The target is molybdenum cofactor biosynthesis protein MoaE from Actinomycetes.

Target sequence: MSVVHTAVSAQPLQPAQAEAEVWSAECGGVVLFCGIVRDHDGGKPVGRLSYTAHPSAEQVLAEVCAEVARKHQVRVWAAHRTGSLEIGDHALVAACASAHRAEAFAACAELIEQIKAQVPIWKEQFYTDGSKDWVGLS

Starting nanobody, numbered sequentially along the chain: EVQLVESGGGVVQPGGSLRLSCAASGFTFDNYWDYWYRQAAGIERELIATIAARGYTHYVDSVKGRFTISRDNSENTMYLQMNSLRAEDTGLYYCARLALGDDVRQYWGQGTLVTVSS

Here is the predicted structure of the unmutated complex.
Amino acid sequence: MSVVHTAVSAQPLQPAQAEAEVWSAECGGVVLFCGIVRDHDGGKPVGRLSYTAHPSAEQVLAEVCAEVARKHQVRVWAAHRTGSLEIGDHALVAACASAHRAEAFAACAELIEQIKAQVPIWKEQFYTDGSKDWVGLS
Amino acid sequence: EVQLVESGGGVVQPGGSLRLSCAASGFTFDNYWDYWYRQAAGIERELIATIAARGYTHYVDSVKGRFTISRDNSENTMYLQMNSLRAEDTGLYYCARLALGDDVRQYWGQGTLVTVSS
């Protein structure tokens, strides 16, 4: 199958766009994953955060997506957000489409783990108590 | 104090092979990405290969299948094995490390020259 779209984007991500674009007429299953900013991390309330991407991040994301698409024979859509995000914003949107649901679920699960393991994007996380952390993709 | 030192550059015939080394010292962080870049005269520095701390590798299309990045964790040294070298591979080769520590910072070596004779 193929990579439909990959991006590292400062613009808000659109899960509906991912779902619509990843589908094609031969596909009977679509799995969508949304990585969304929560109000807590590690038991601490989160106030805001910012994502930064190394210049290599977009190429690495594209290669990770291509490998998952090839291995699982699925269509892949993925984008990671950069810049300042608030609670409820989408940090990552990924979608996999295939003829049947089993391939789409397996591919999407692996895709998220491989993005987190390989793509050089990190966040600076500001807690409501005034402290902060630098956190890689976990 | 952190340091990256390249070695192994030289002159080689087209179709030949060369192995570059990059010794890393002074780093206390365990979350990082290592890179090889190259720069031909008059051109911007080009990222060509990546290896993450966990060993995942990535390459630009122009070197895929010919170059292999690797790392020896016990010696804190990474390598670039370059096979089937072409004249277009001539340039100054830099190693780099993007480290996540107290700050996020990319560190650079001094560069080692590779010349593929025409």

Nothing here is measured: all structures and effects on binding are model predictions.

## Round 1

How would Y59W in the binder's CDR2 change the interaction with the target?

Prediction: It would weaken it greatly. Binder Y59 hydrogen-bonds to target Q59 through its backbone, and with tryptophan there the complex cannot be modelled reliably. A backbone bond could survive a side-chain swap, so that contact does not explain the loss; perhaps the larger ring fits poorly. The starting design remains the parent.

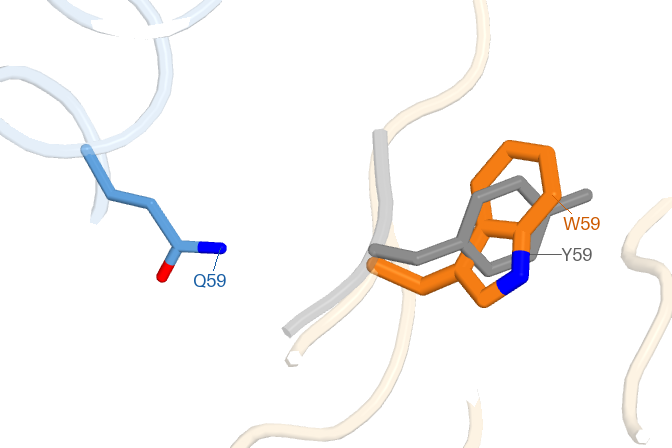
Y59W beside target Q59, with the old side chain gray, the new one orange and the target blue. Throughout, dashed lines are the polar contacts of just the one model drawn; a bond that most other predictions lack is treated as absent in the text.

## Round 2

How would you describe the impact of V104P and Q106E, both in CDR3, on binding?

Prediction: Strongly negative, most likely. In the parent, V104 rests against target W122 and W134, and Q106 hydrogen-bonds to target H54. The variant has no dependable pose and is dropped. Proline may distort the loop, or glutamate may be a poor substitute for the neutral amide; the two effects cannot be separated.

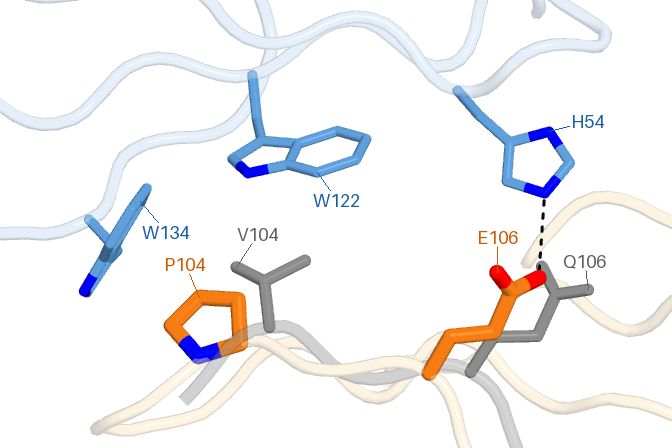
V104P and Q106E with target H54, W122 and W134.

## Round 3

What happens to binding if we go with Y56F and H58F in CDR2?

Prediction: It is roughly unchanged, so the parent stays. Binder Y56 lies against target Q114 and Q118, whereas F56 meets E63, V64 and Q118 and bonds to Q118 through its backbone. Binder F58 touches target Q59 and E63 but gives up histidine's contact with V60 and its hydrogen bonds to E63 and Q118. The gains, including new packing by binder Y35 and A52, plausibly offset these losses.

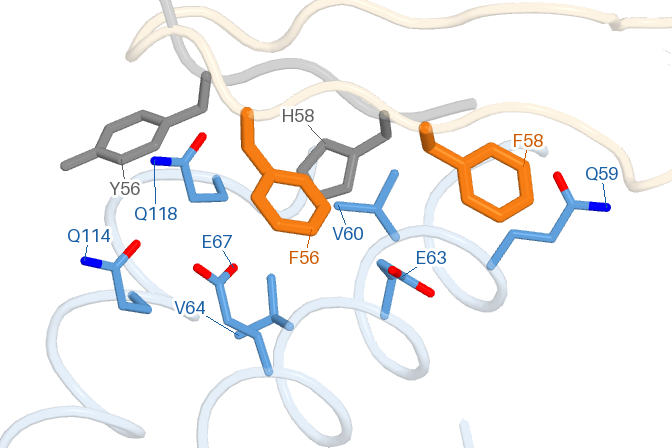
Y56F and H58F among target Q59, V60, E63, V64, Q114 and Q118.

## Round 4

Is the variant with Y56L in CDR2 and L98V in CDR3 predicted to bind the target more strongly?

Prediction: No, it appears to bind more weakly, and it is set aside. The parent's Y56 contacts target Q114 and Q118, and its L98 contacts target H54 and W122. The variant cannot be placed with confidence. Valine may be too short to reach those two rings, though either edit could be responsible.

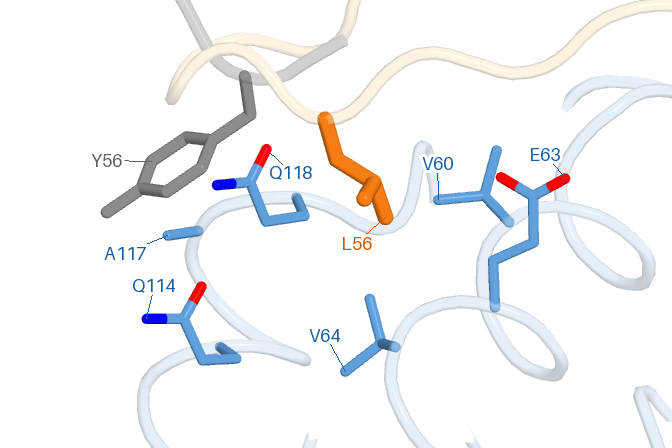
Y56L near target E63, V64, Q114 and Q118.

## Round 5

Up, down, or flat: binding after H58F in CDR2 and V104A in CDR3?

Prediction: Far down, and the parent is kept. No trustworthy pose emerges. Phenylalanine cannot make the hydrogen bonds from binder H58 to target E63 and Q118, and alanine offers target W122 and W134 less surface than valine. H58F is tolerated alongside Y56F in round 3, which casts suspicion on V104A without isolating it.

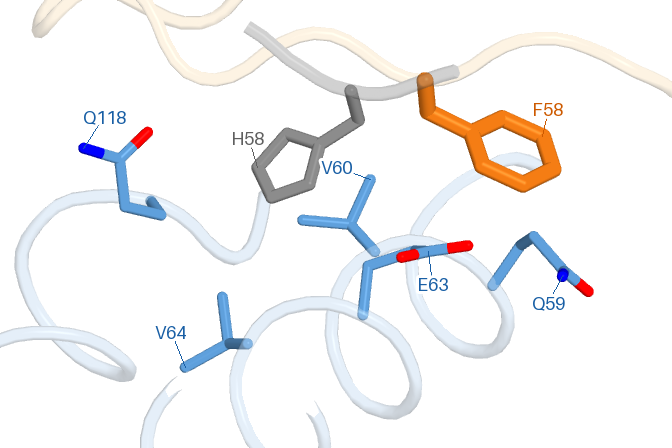
H58F with target Q59, V60, E63, V64 and Q118.

## Round 6

How would A53N and R54G in CDR2 change the interaction with the target?

Prediction: They would strengthen it. In the parent, A53 has no lasting contact and R54 only grazes target A117. Now N53 brushes A117, the G54 backbone hydrogen-bonds to target Q118 and the A117 backbone, and binder G55 also bonds to Q118. Binder Y35 and A52 gain packing, while H58 loses target V60 and its bond to Q118, and Y59 loses its bond to target Q59. Glycine's flexibility may let the loop settle closer. This variant becomes the parent.

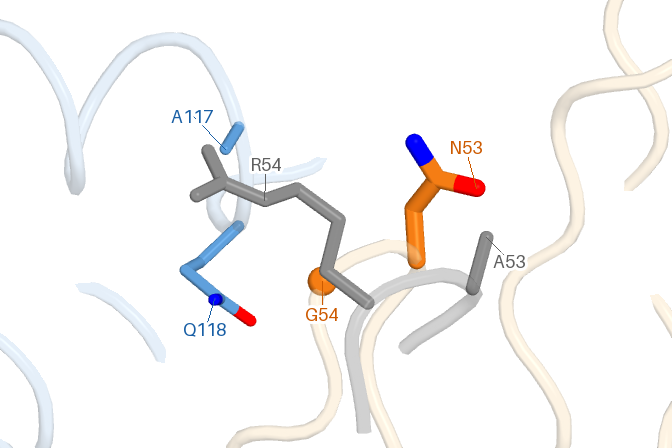
R54G and A53N by target A117 and Q118, with the old binder laid onto the new pose.

## Round 7

How would you describe the impact of L98F and D102Y, both in CDR3, on binding?

Prediction: Very negative, most likely, so neither is kept. Binder L98 sits against target H54 and W122, while D102 only skims target W134. The model finds no convincing arrangement for the variant. Both edits add bulky rings, and phenylalanine may crowd a spot that leucine already fills.

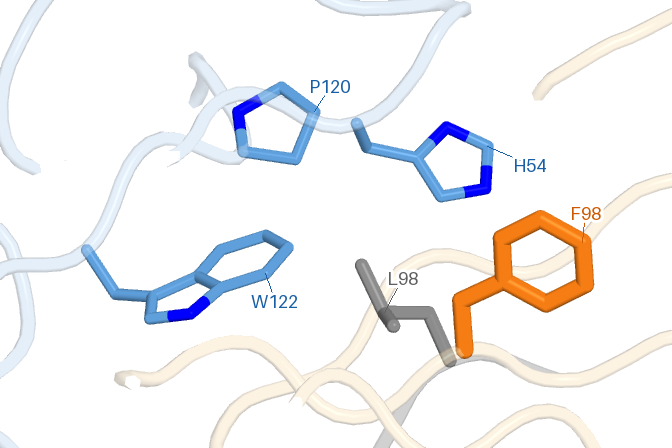
L98F near target H54, P120 and W122, with the variant laid onto the parent's pose.

## Round 8

What happens to binding if we go with N53V and H58Y in CDR2?

Prediction: Binding gets weaker, and the parent stands. Binder V53, like N53, makes only glancing contact. Y58 still meets target Q59 but loses histidine's packing and hydrogen bond with target E63. Backbone bonds from binder G54 to target A117, and from G55 and Y56 to target Q118, also disappear, suggesting that the pair displaces the loop.

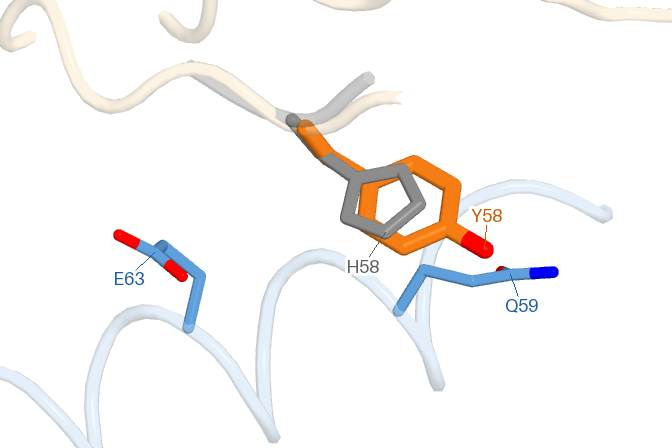
H58Y with target Q59 and E63.

## Round 9

Is the variant with G55S and T57R in CDR2 predicted to bind more strongly?

Prediction: No, it appears weaker and is discarded. The G55 backbone bonds to target Q118, which S55 hardly reaches. R57, like threonine, stays at the fringe of target E63 and forms no salt bridge. Hydrogen bonds from binder G54 to target A117 and from binder H58 to target E63 are lost too. The close-fitting turn may depend on glycine at 55.

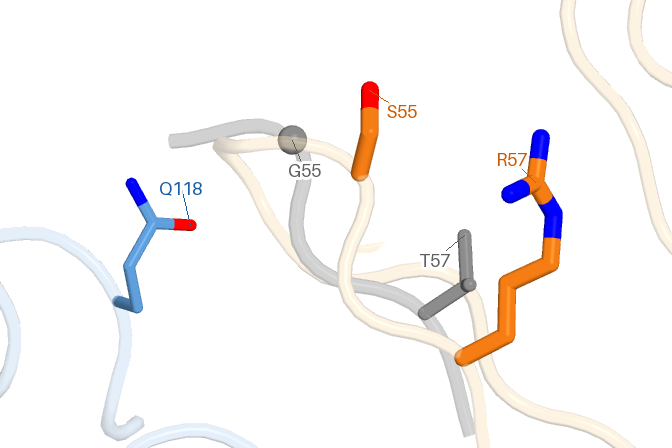
G55S and T57R with target Q118.

## Round 10

Up, down, or flat: binding after N31K in CDR1?

Prediction: Up, and the edit is carried forward. Binder N31 has no consistent contact, and K31 only lightly touches target K116 and L137. Elsewhere, binder N53 gains a hydrogen bond to the backbone of target A117. The lysine's own contacts explain little, so its benefit may be indirect.

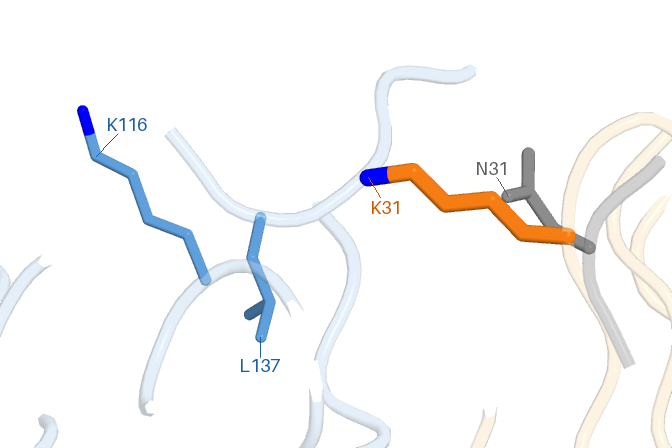
N31K near target K116 and L137.

## Round 11

How would Y56V in CDR2 and D103G in CDR3 change the interaction?

Prediction: They would strengthen it, giving a new parent. V56 keeps tyrosine's contacts with target E63, V64 and Q118, including the backbone bond, but no longer reaches E67 or Q114. Binder position 103 just grazes target W134 before and after. The contacts do not explain the gain; a smaller side chain might fit more easily, or glycine might relax CDR3.

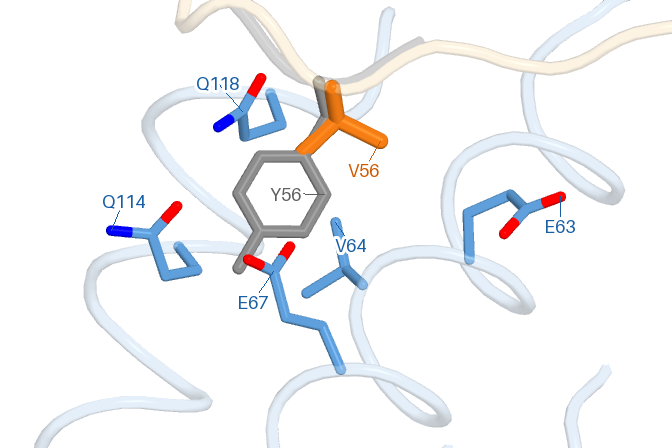
Y56V among target E63, V64, E67, Q114 and Q118.

## Round 12

How would you describe the impact of V56L in CDR2 and V104P in CDR3?

Prediction: Negative, most likely, so the parent is retained. L56 has the same partners as valine, and P104 still lies against target W122 and W134. Binder L100, however, shifts from W134 to W122, hinting that proline reshapes CDR3. That would fit round 2, although V104P never appears alone.

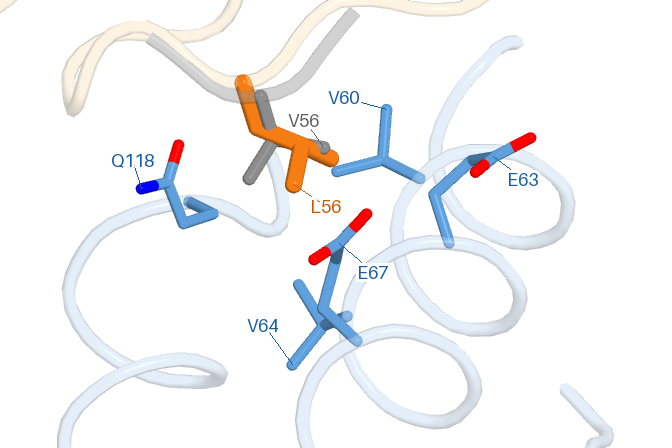
V56L with target V60, E63, V64, E67 and Q118.

## Round 13

What happens to binding if we go with V56L and H58V in CDR2, plus D102S in CDR3?

Prediction: It improves, and all three edits enter the parent. L56 holds valine's contacts and extends to target E67. V58 keeps histidine's packing against target Q59 and E63 and adds V60. S102 faintly touches target W134, where D102 has no stable contact. Aliphatic side chains seem to suit the valines and the carbon stems of polar residues along this target helix. Since V56L also appears in round 12, the accompanying edits evidently matter.

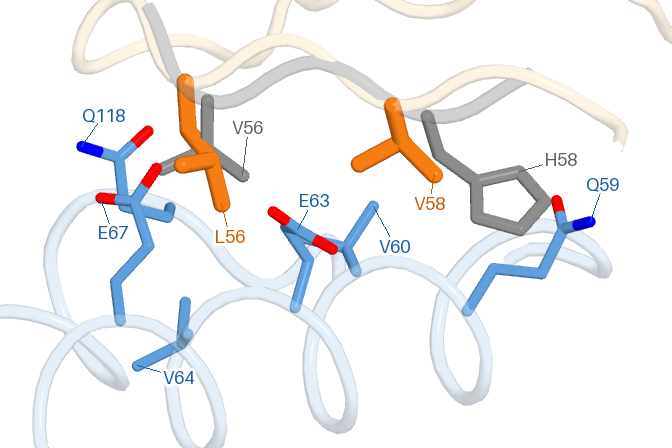
V56L and H58V against target Q59, V60, E63, V64, E67 and Q118.

## Round 14

Is the variant with W33L in CDR1 and L98I in CDR3 predicted to bind more strongly?

Prediction: No, it appears to bind far more weakly and is dropped. Binder W33 covers target Q118, V119 and P120 and hydrogen-bonds to the Q118 backbone, while L98 meets target H54 and W122. The variant yields no reliable complex. Leucine lacks tryptophan's broad face and ring NH, and isoleucine branches nearer the backbone than leucine; either could spoil the fit.

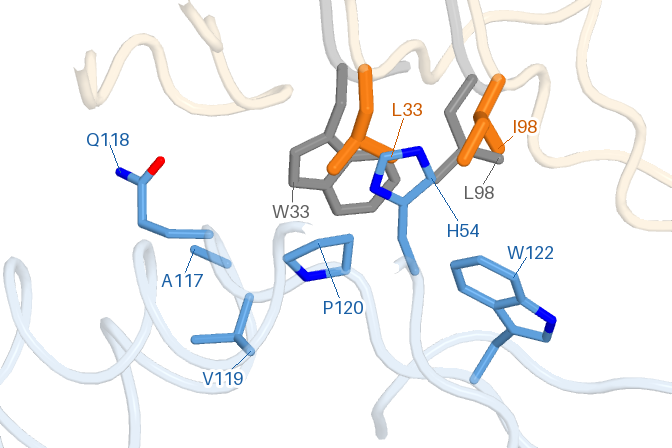
W33L and L98I with target H54, Q118, V119, P120 and W122.

## Round 15

Up, down, or flat: binding after Y35E in CDR1 and V58L in CDR2?

Prediction: Sharply down, leaving the parent in place. Binder Y35 both packs against and hydrogen-bonds to target H54 and S56, whereas E35 keeps only a bond to H54. L58 retains target Q59 but loses V60 and E63. Binder L47, N53 and L56 also lose contacts with target S56, A117 and V64, respectively. Putting a charge where a ring is packed may be costly, and leucine may fit the helix less well than valine.

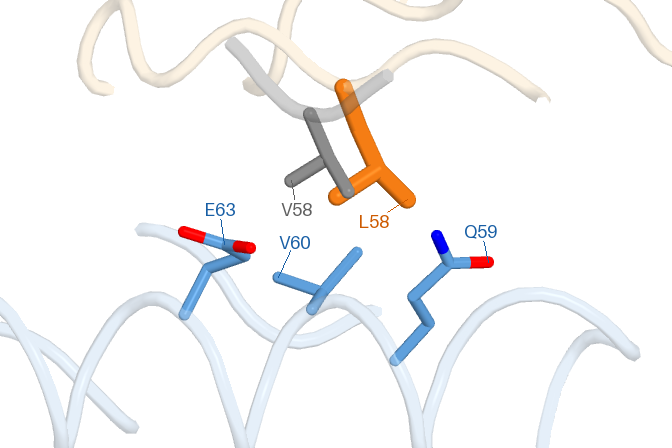
V58L with target Q59, V60 and E63.

## What the target favors

The best design comes from round 13 and is predicted to bind far better than the start, with a confidently modelled interface. It carries N31K, A53N, R54G, Y56L, H58V, D102S and D103G.

Final sequence: EVQLVESGGGVVQPGGSLRLSCAASGFTFDKYWDYWYRQAAGIERELIATIANGGLTVYVDSVKGRFTISRDNSENTMYLQMNSLRAEDTGLYYCARLALGSGVRQYWGQGTLVTVSS

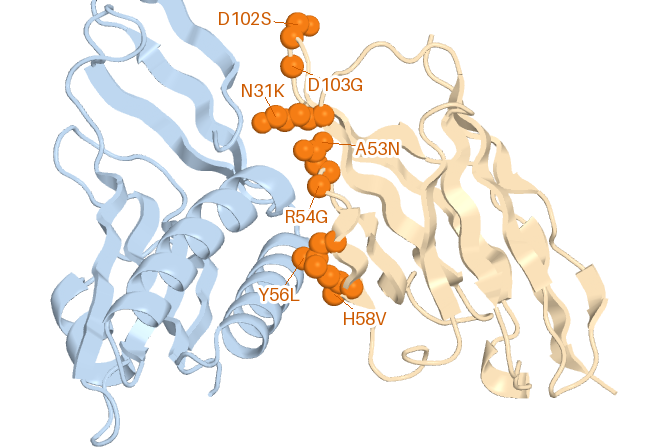
The final complex, with the target pale blue, the binder pale orange and the side chains that differ from the start as orange spheres.

The predictions favor aromatic side chains that also hydrogen-bond in CDR1: W33 against target Q118 to P120, and Y35 against target H54 and S56, supported by framework L47. In CDR3, they favor medium-sized hydrophobic L98 and V104 against the rings of target H54, W122 and W134, with neutral Q106 bonding to H54.

In CDR2, they favor N53 bonding to target A117, glycines at 54 and 55 presenting their backbone to target Q118, and aliphatic L56 and V58 along the target helix from Q59 to E67. Lysine at binder position 31 helps from the edge.

The predictions argue against tryptophan at binder position 59. With less certainty, because these edits come in pairs, they also discourage shrinking W33, charging position 35, replacing G55 or L98, tyrosine or leucine at 58, and proline or alanine at 104.